# Mutating a minibinder against a DUF4873 protein

The surface this binder covers is made mostly of loops and strands. It offers two strand arginines, a loop bearing asparagine, proline and tryptophan, and nearby glutamates. It belongs to a DUF4873 domain-containing protein from Nocardioidaceae, and the 94-residue minibinder meets it with two helices.

Target sequence: MSDAEEQDEATYVGTLELVAGDEVVAARGTLSGVMQPIDGAYHWTGRLEPADALTALATKVGRKPIGVRAPGGTEVTARLGERNPWGGYRVSGTGAPPVPLTR

Starting binder: SNIDKIVREYMDDPYEAMDDVIKEELGEEMTEEQKKLKRRIKATMKIILVSIYKIFRRLMRRGLLSRRQLRRITRIIRRIVRRIVRRIIRRFRQ

The two are predicted to dock like this:
Amino acid sequence: MSDAEEQDEATYVGTLELVAGDEVVAARGTLSGVMQPIDGAYHWTGRLEPADALTALATKVGRKPIGVRAPGGTEVTARLGERNPWGGYRVSGTGAPPVPLTR
Amino acid sequence: SNIDKIVREYMDDPYEAMDDVIKEELGEEMTEEQKKLKRRIKATMKIILVSIYKIFRRLMRRGLLSRRQLRRITRIIRRIVRRIVRRIIRRFRQ
């Protein structure tokens, strides 16, 4: 097995804060990102674990942009996807991720 | 429970793969017929993947399925989901 054959993927695992107006909701999740070859922009995506507060926030905001940050970190713009069958959500953005995504 | 979280995490892979293939094949701007196809694929796949999730949860709770086996099987399911969804969409496209 060669390390050169593994997919090079940056990840974060931990708590994220979702910001919509005056509301802040903590959710557990994972993030990863990649530079898209076509547009040269960094794209990041993540998975948020099910939680009642997350569902309530997602229902309220729909497809509108939200803020996402790690606790104590810089807020970046993101969007929530559709609710998955287990009650969680996909989150994504373009540009700077809410935390440095390093291996 | 911790088992529920583990199974959800692995089962996210095939579910996300379905969404990714739909986006790859149909793009962001869809006709009404393509939107209808997307809804049908997602509804059917949800039923199938939720059924599989419940089985895996039960098997893990009984000690009949390990985390390593779960990871391996969900990788196979992910490949199958991508293949089936792609084939359905391409047959539907002119």

All structures and binding effects here are computed rather than measured. Each step mutates the binder and is compared with the parent sequence, the best design so far. Mutations carry forward only where a new parent is named.

## E9V

Problem: Binder E9, in helix 1, lies near the like-charged target E49. Is the E9V variant predicted to bind less well than the parent sequence?

Solution: Yes, far less well. No reliable pose emerges to explain why. Valine removes a charge, but its branched side chain may suit the helix poorly.

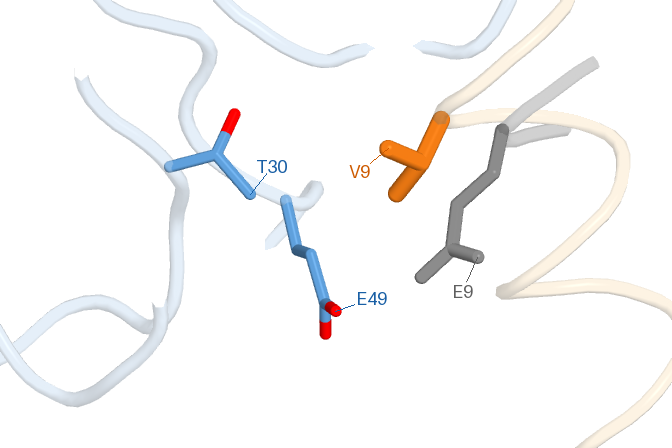
E9V is shown with target T30 and E49, with the old side chain gray, the new one orange and target residues blue. Each close-up shows one of several predicted models, with close polar atoms joined by dashes; only those that persist from model to model count as bonds in the text.

## Y15Q + K46G

Problem: Binder Y15 (helix 1) rests against target N84 and P85, and binder K46 (helix 2) against that same proline. Does Y15Q + K46G push predicted affinity up or down?

Solution: Neither direction, it seems. The glutamine keeps both contacts and adds target W86, while the glycine only grazes the proline. A gain and a loss may cancel, but neither mutation is tested alone.

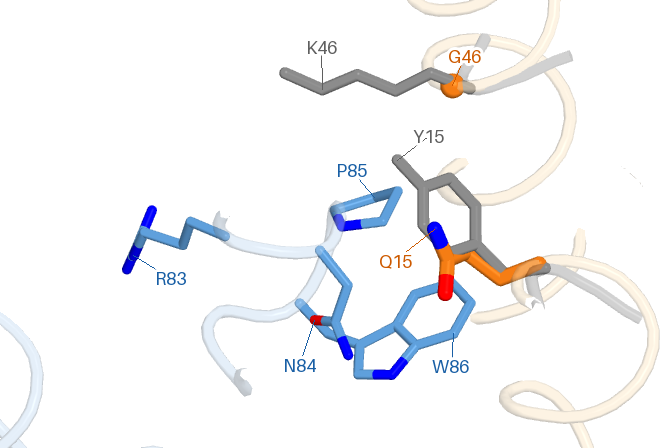
Y15Q + K46G is shown with target R83, N84, P85 and W86.

## E16L + D19R

Problem: In helix 1, binder E16 lies against target R47 and R90, forming a salt bridge with the former, while binder D19 brushes the latter. Should E16L + D19R be prioritized when choosing binders to make?

Solution: No, predicted binding falls sharply. The variant has no dependable pose. Removing two acids and adding a positive charge beside arginines probably hurts, though the blame cannot be divided.

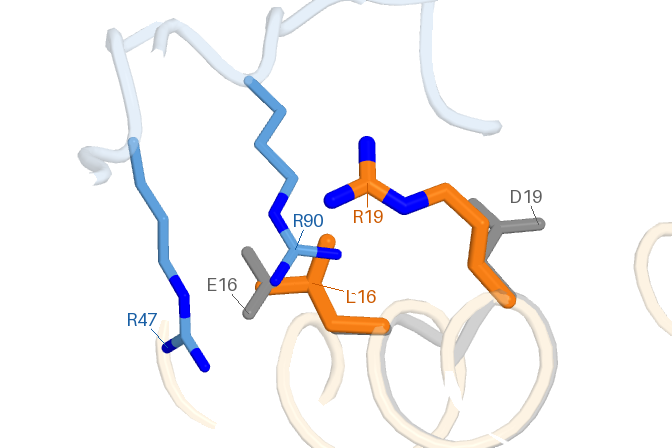
E16L + D19R is overlaid on the parent's pose, with target R47 and R90.

## K5Y

Problem: Binder K5, early in helix 1, leans on target E49 and forms a salt bridge with it. Is the K5Y variant predicted to bind more strongly?

Solution: No, it appears to bind more weakly. Its placement is uncertain, but tyrosine cannot supply the positive charge of that bridge, a plausible cost.

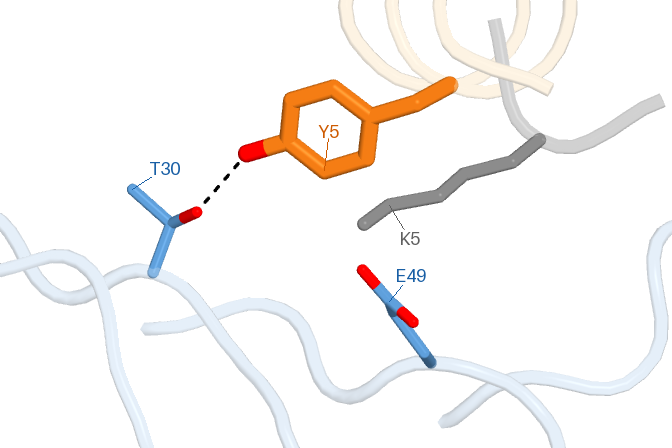
K5Y is shown with target T30 and E49.

## M11R

Problem: Binder M11, in helix 1, nestles against target W86. Is the M11R variant expected to bind less well than the parent sequence?

Solution: Yes, much less well. No trustworthy complex is obtained. Methionine's flexible, nonpolar side chain probably fits beside this ring better than a charged group that needs water or a partner.

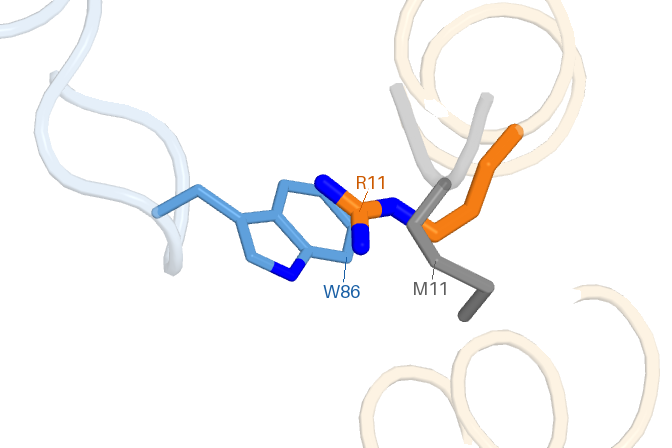
M11R is shown with target W86.

## D19Y

Problem: Binder D19 makes only glancing contact with target R90. Does D19Y move predicted affinity up or down?

Solution: Down. The pose is unresolved, and so slight a contact explains little. Negative charge near the arginine may help even without a steady salt bridge.

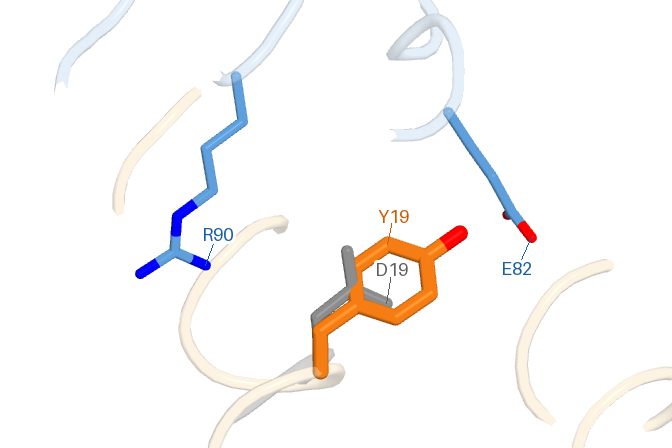
D19Y is overlaid on the parent's pose, with target E82 and R90.

## R8A

Problem: Binder R8, in helix 1, lies against target P50 and W86. Does R8A deserve priority?

Solution: No, computed binding drops steeply. The variant cannot be placed with confidence. Alanine is presumably too short to cover the two rings that arginine reaches.

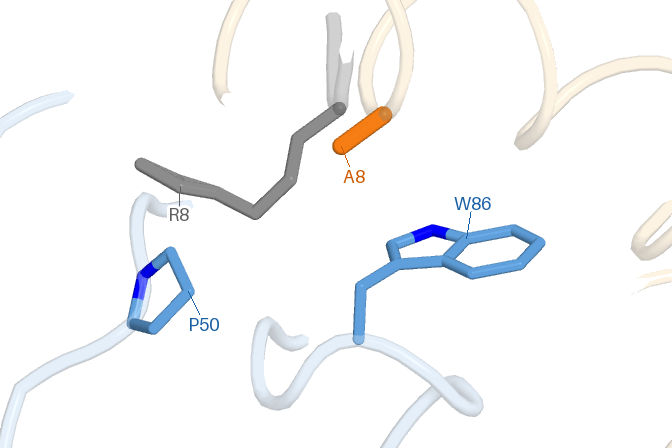
R8A is shown with target P50 and W86.

## E16N

Problem: Binder E16 touches target R47 and R90 and pairs its charge with the former. Is E16N predicted to strengthen binding?

Solution: No, binding appears weaker. No convincing pose results. Asparagine is polar but shorter and neutral, so it likely gives up both reach and attraction.

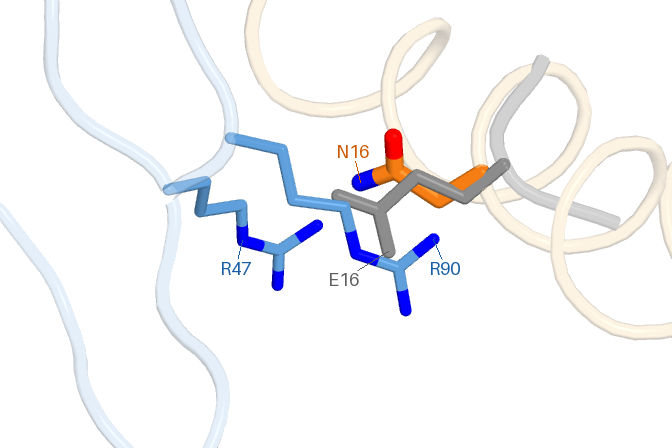
E16N is shown with target R47 and R90.

## E9K

Problem: Binder E9 sits close to another acid, target E49. Is the charge-reversed E9K variant predicted to bind less well than the parent sequence?

Solution: No, about as well. The lysine has a backbone hydrogen bond to target R47, while binder K5 stops resting on target E49. Repulsion between the two acids seems to cost little.

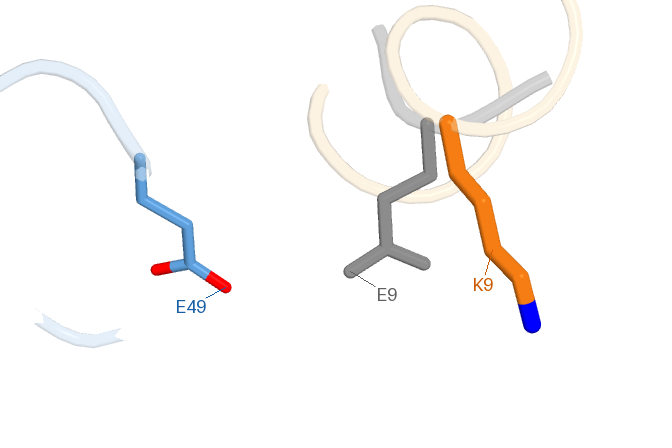
E9K is shown with target E49.

## D20H

Problem: Binder D20, in helix 1, forms a salt bridge with target R90. Which way does D20H push modelled affinity?

Solution: Down, by a wide margin. The bound arrangement is uncertain, but histidine, being mostly neutral, is probably a poor replacement for an acid opposite arginine.

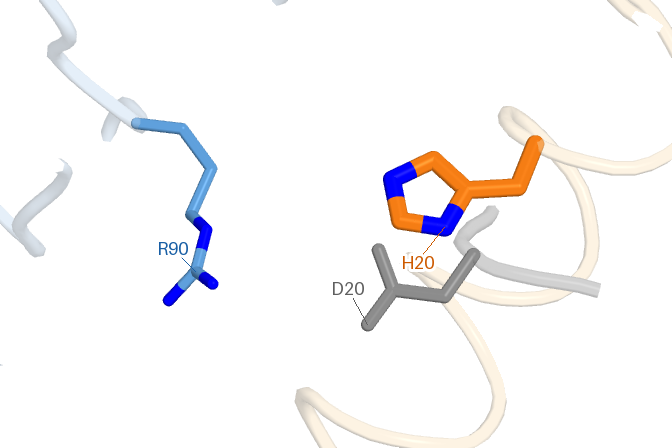
D20H is shown with target R90.

## Y15T

Problem: Binder Y15 presses on target N84 and P85. Should Y15T be high on the list to make?

Solution: No, predicted binding falls. No pose is well supported. Short, branched threonine may fail to reach a loop that both tyrosine and glutamine can touch.

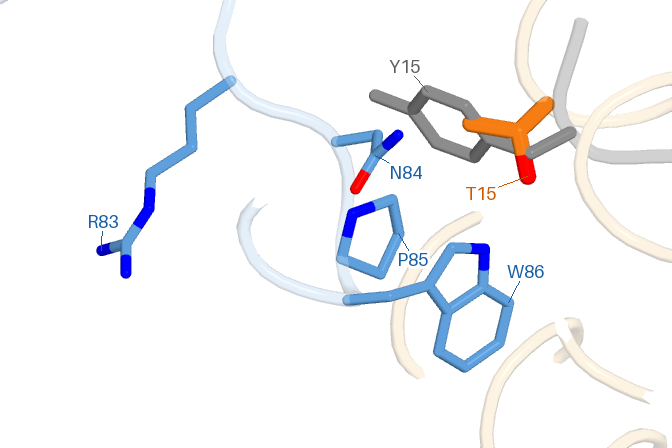
Y15T is shown with target R83, N84, P85 and W86.

## Y15W

Problem: Binder Y15 meets the target loop at N84 and P85. Is the Y15W variant predicted to bind more strongly?

Solution: Yes, far more strongly, and it becomes the parent sequence. Tryptophan keeps both contacts and adds target W86, although binder K5 no longer leans on target E49. Glutamine also reaches all three residues, with no net gain alongside K46G, so the broad indole surface is probably what matters.

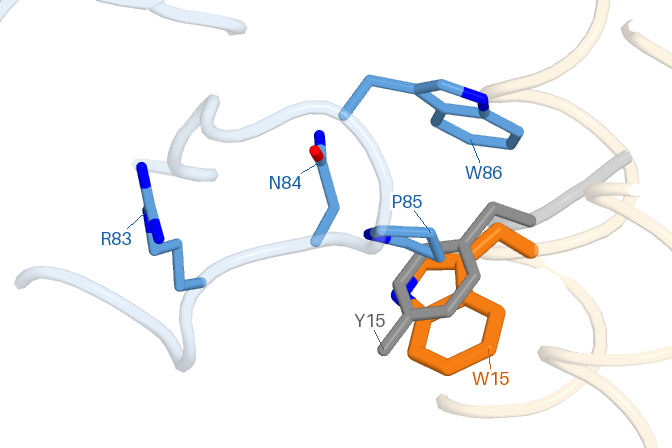
Y15W is shown with target R83, N84, P85 and W86.

## E16M

Problem: In the new parent, binder E16 still contacts target R47 and R90, with a salt bridge to the former. Is the E16M variant expected to bind less well?

Solution: Yes, far less well. Methionine touches both arginines but loses the bridge, while binder D12 gains one to target R47. Since the packing survives, the negative charge at position 16 appears to be the important feature.

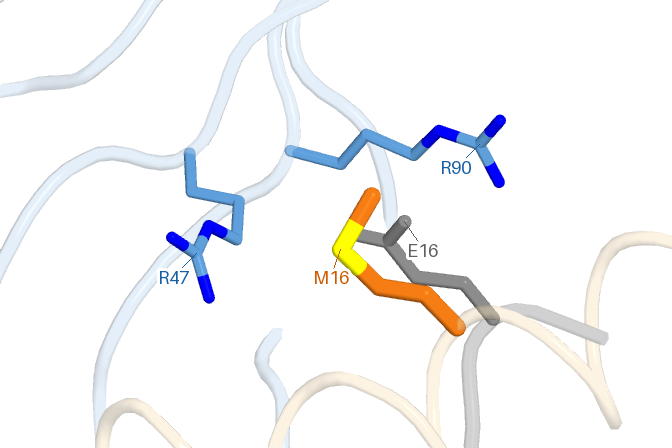
E16M is shown with target R47 and R90.

## D20Y

Problem: Binder D20 pairs its charge with target R90. Does D20Y raise or lower predicted affinity?

Solution: It lowers it greatly. Tyrosine finds no lasting partner. Among other shifts, binder W15 loses contact with target W86 and binder D12 gains a bridge to target R47. As with histidine, the missing acid is the likely cause.

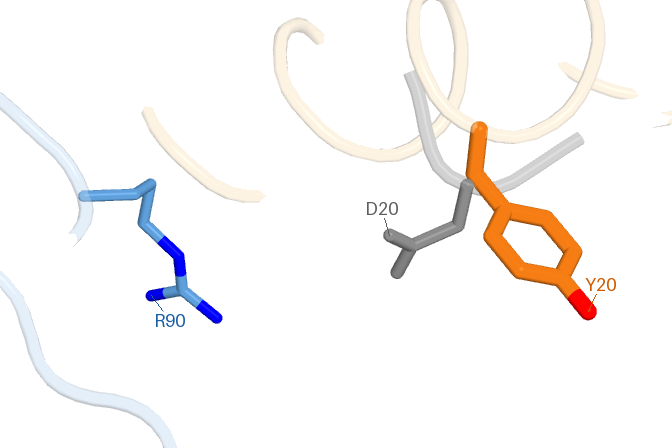
D20Y is shown with target R90.

## E9R

Problem: In this parent, binder E9 has a backbone hydrogen bond to target R47 and remains near target E49. Should E9R be prioritized?

Solution: There is no particular reason to, as predicted binding is about unchanged. Arginine keeps the hydrogen bond, while binder D12 loses its packing against target W86. Position 9 seems to accept long side chains of either charge.

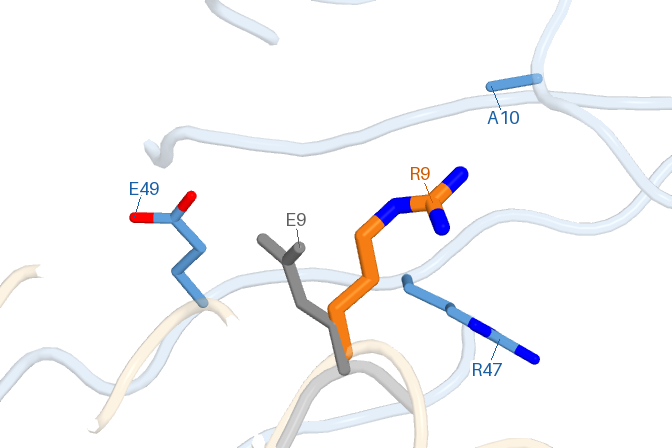
E9R is shown with target A10, R47 and E49.

## Y10R + D19E

Problem: Neither Y10 nor D19, both in the binder's helix 1, holds a steady target contact in this parent. Is Y10R + D19E predicted to bind more strongly?

Solution: Yes, it appears to, and both mutations join Y15W in the parent sequence. Binder E19 and E16 each gain a salt bridge to target R90, and binder L49 gains packing against target W86 as binder D12 loses it. The bridges may outweigh two like-charge approaches, binder R10 to target R47 and binder E19 to target E82. Neither mutation can be credited alone.

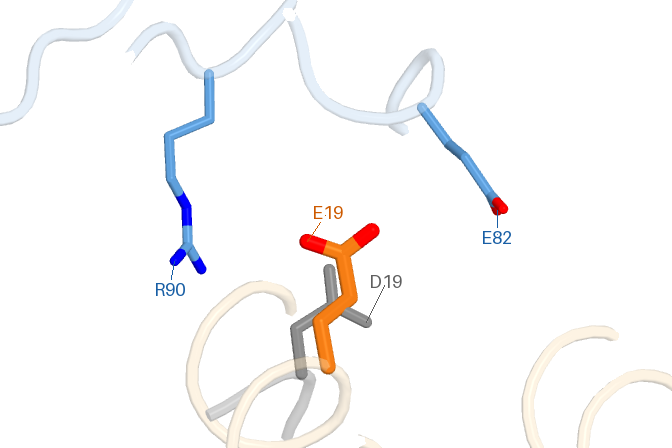
D19E is shown with target E82 and R90.

## D12E

Problem: Binder D12, in helix 1, rests against target R47 and hydrogen-bonds to target N84. Is the D12E variant predicted to bind less well than the parent sequence?

Solution: No, it is predicted to bind better and becomes the new parent. Glutamate keeps both contacts, adds a salt bridge to target R47 and touches target W86, which binder L49 no longer does. One extra methylene probably supplies the reach.

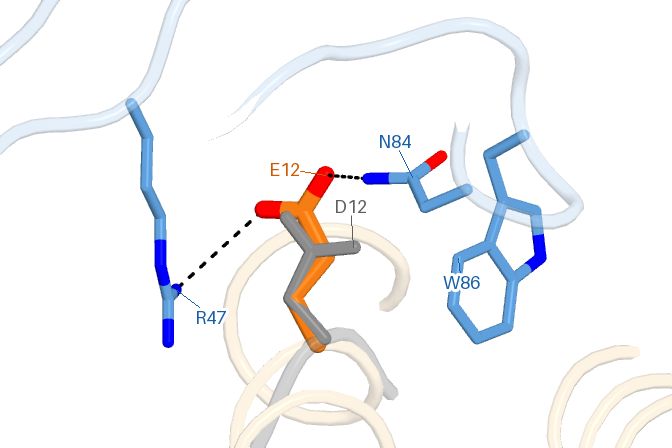
D12E is shown with target R47, N84 and W86.

## What this target wants from a binder

The best design in the series carries Y10R + D12E + Y15W + D19E. It is predicted to bind far better than the start, with a confidently modelled interface.

Final binder: SNIDKIVRERMEDPWEAMEDVIKEELGEEMTEEQKKLKRRIKATMKIILVSIYKIFRRLMRRGLLSRRQLRRITRIIRRIVRRIVRRIIRRFRQ

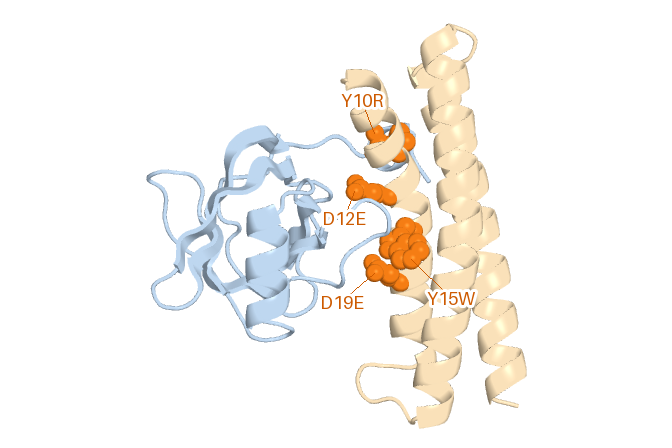
The whole final complex is shown with the target pale blue, the binder pale orange and side chains that differ from the start as orange spheres.

The predictions favor an acidic face on helix 1 opposite the target's strand arginines. Binder E12, D13 and E16 pair with target R47, and binder E16, E19 and D20 with target R90. They also favor broad packing on the target's N84, P85 and W86 loop, with tryptophan at binder position 15 and the long R8 and nonpolar M11 against the target's tryptophan.

Binder K46, V50 and Y53 cover the same loop from helix 2, and further salt bridges join binder K38 and K42 to target E82 and binder E28 to target R63, though none of these is tested alone. Lysine is preferred to tyrosine at binder position 5, opposite target E49, while position 9 tolerates glutamate, lysine or arginine.

In the binder, the predictions argue against removing the acids at 16, 19 or 20, shortening R8 to alanine, putting arginine at 11, or placing valine at 9 or threonine at 15.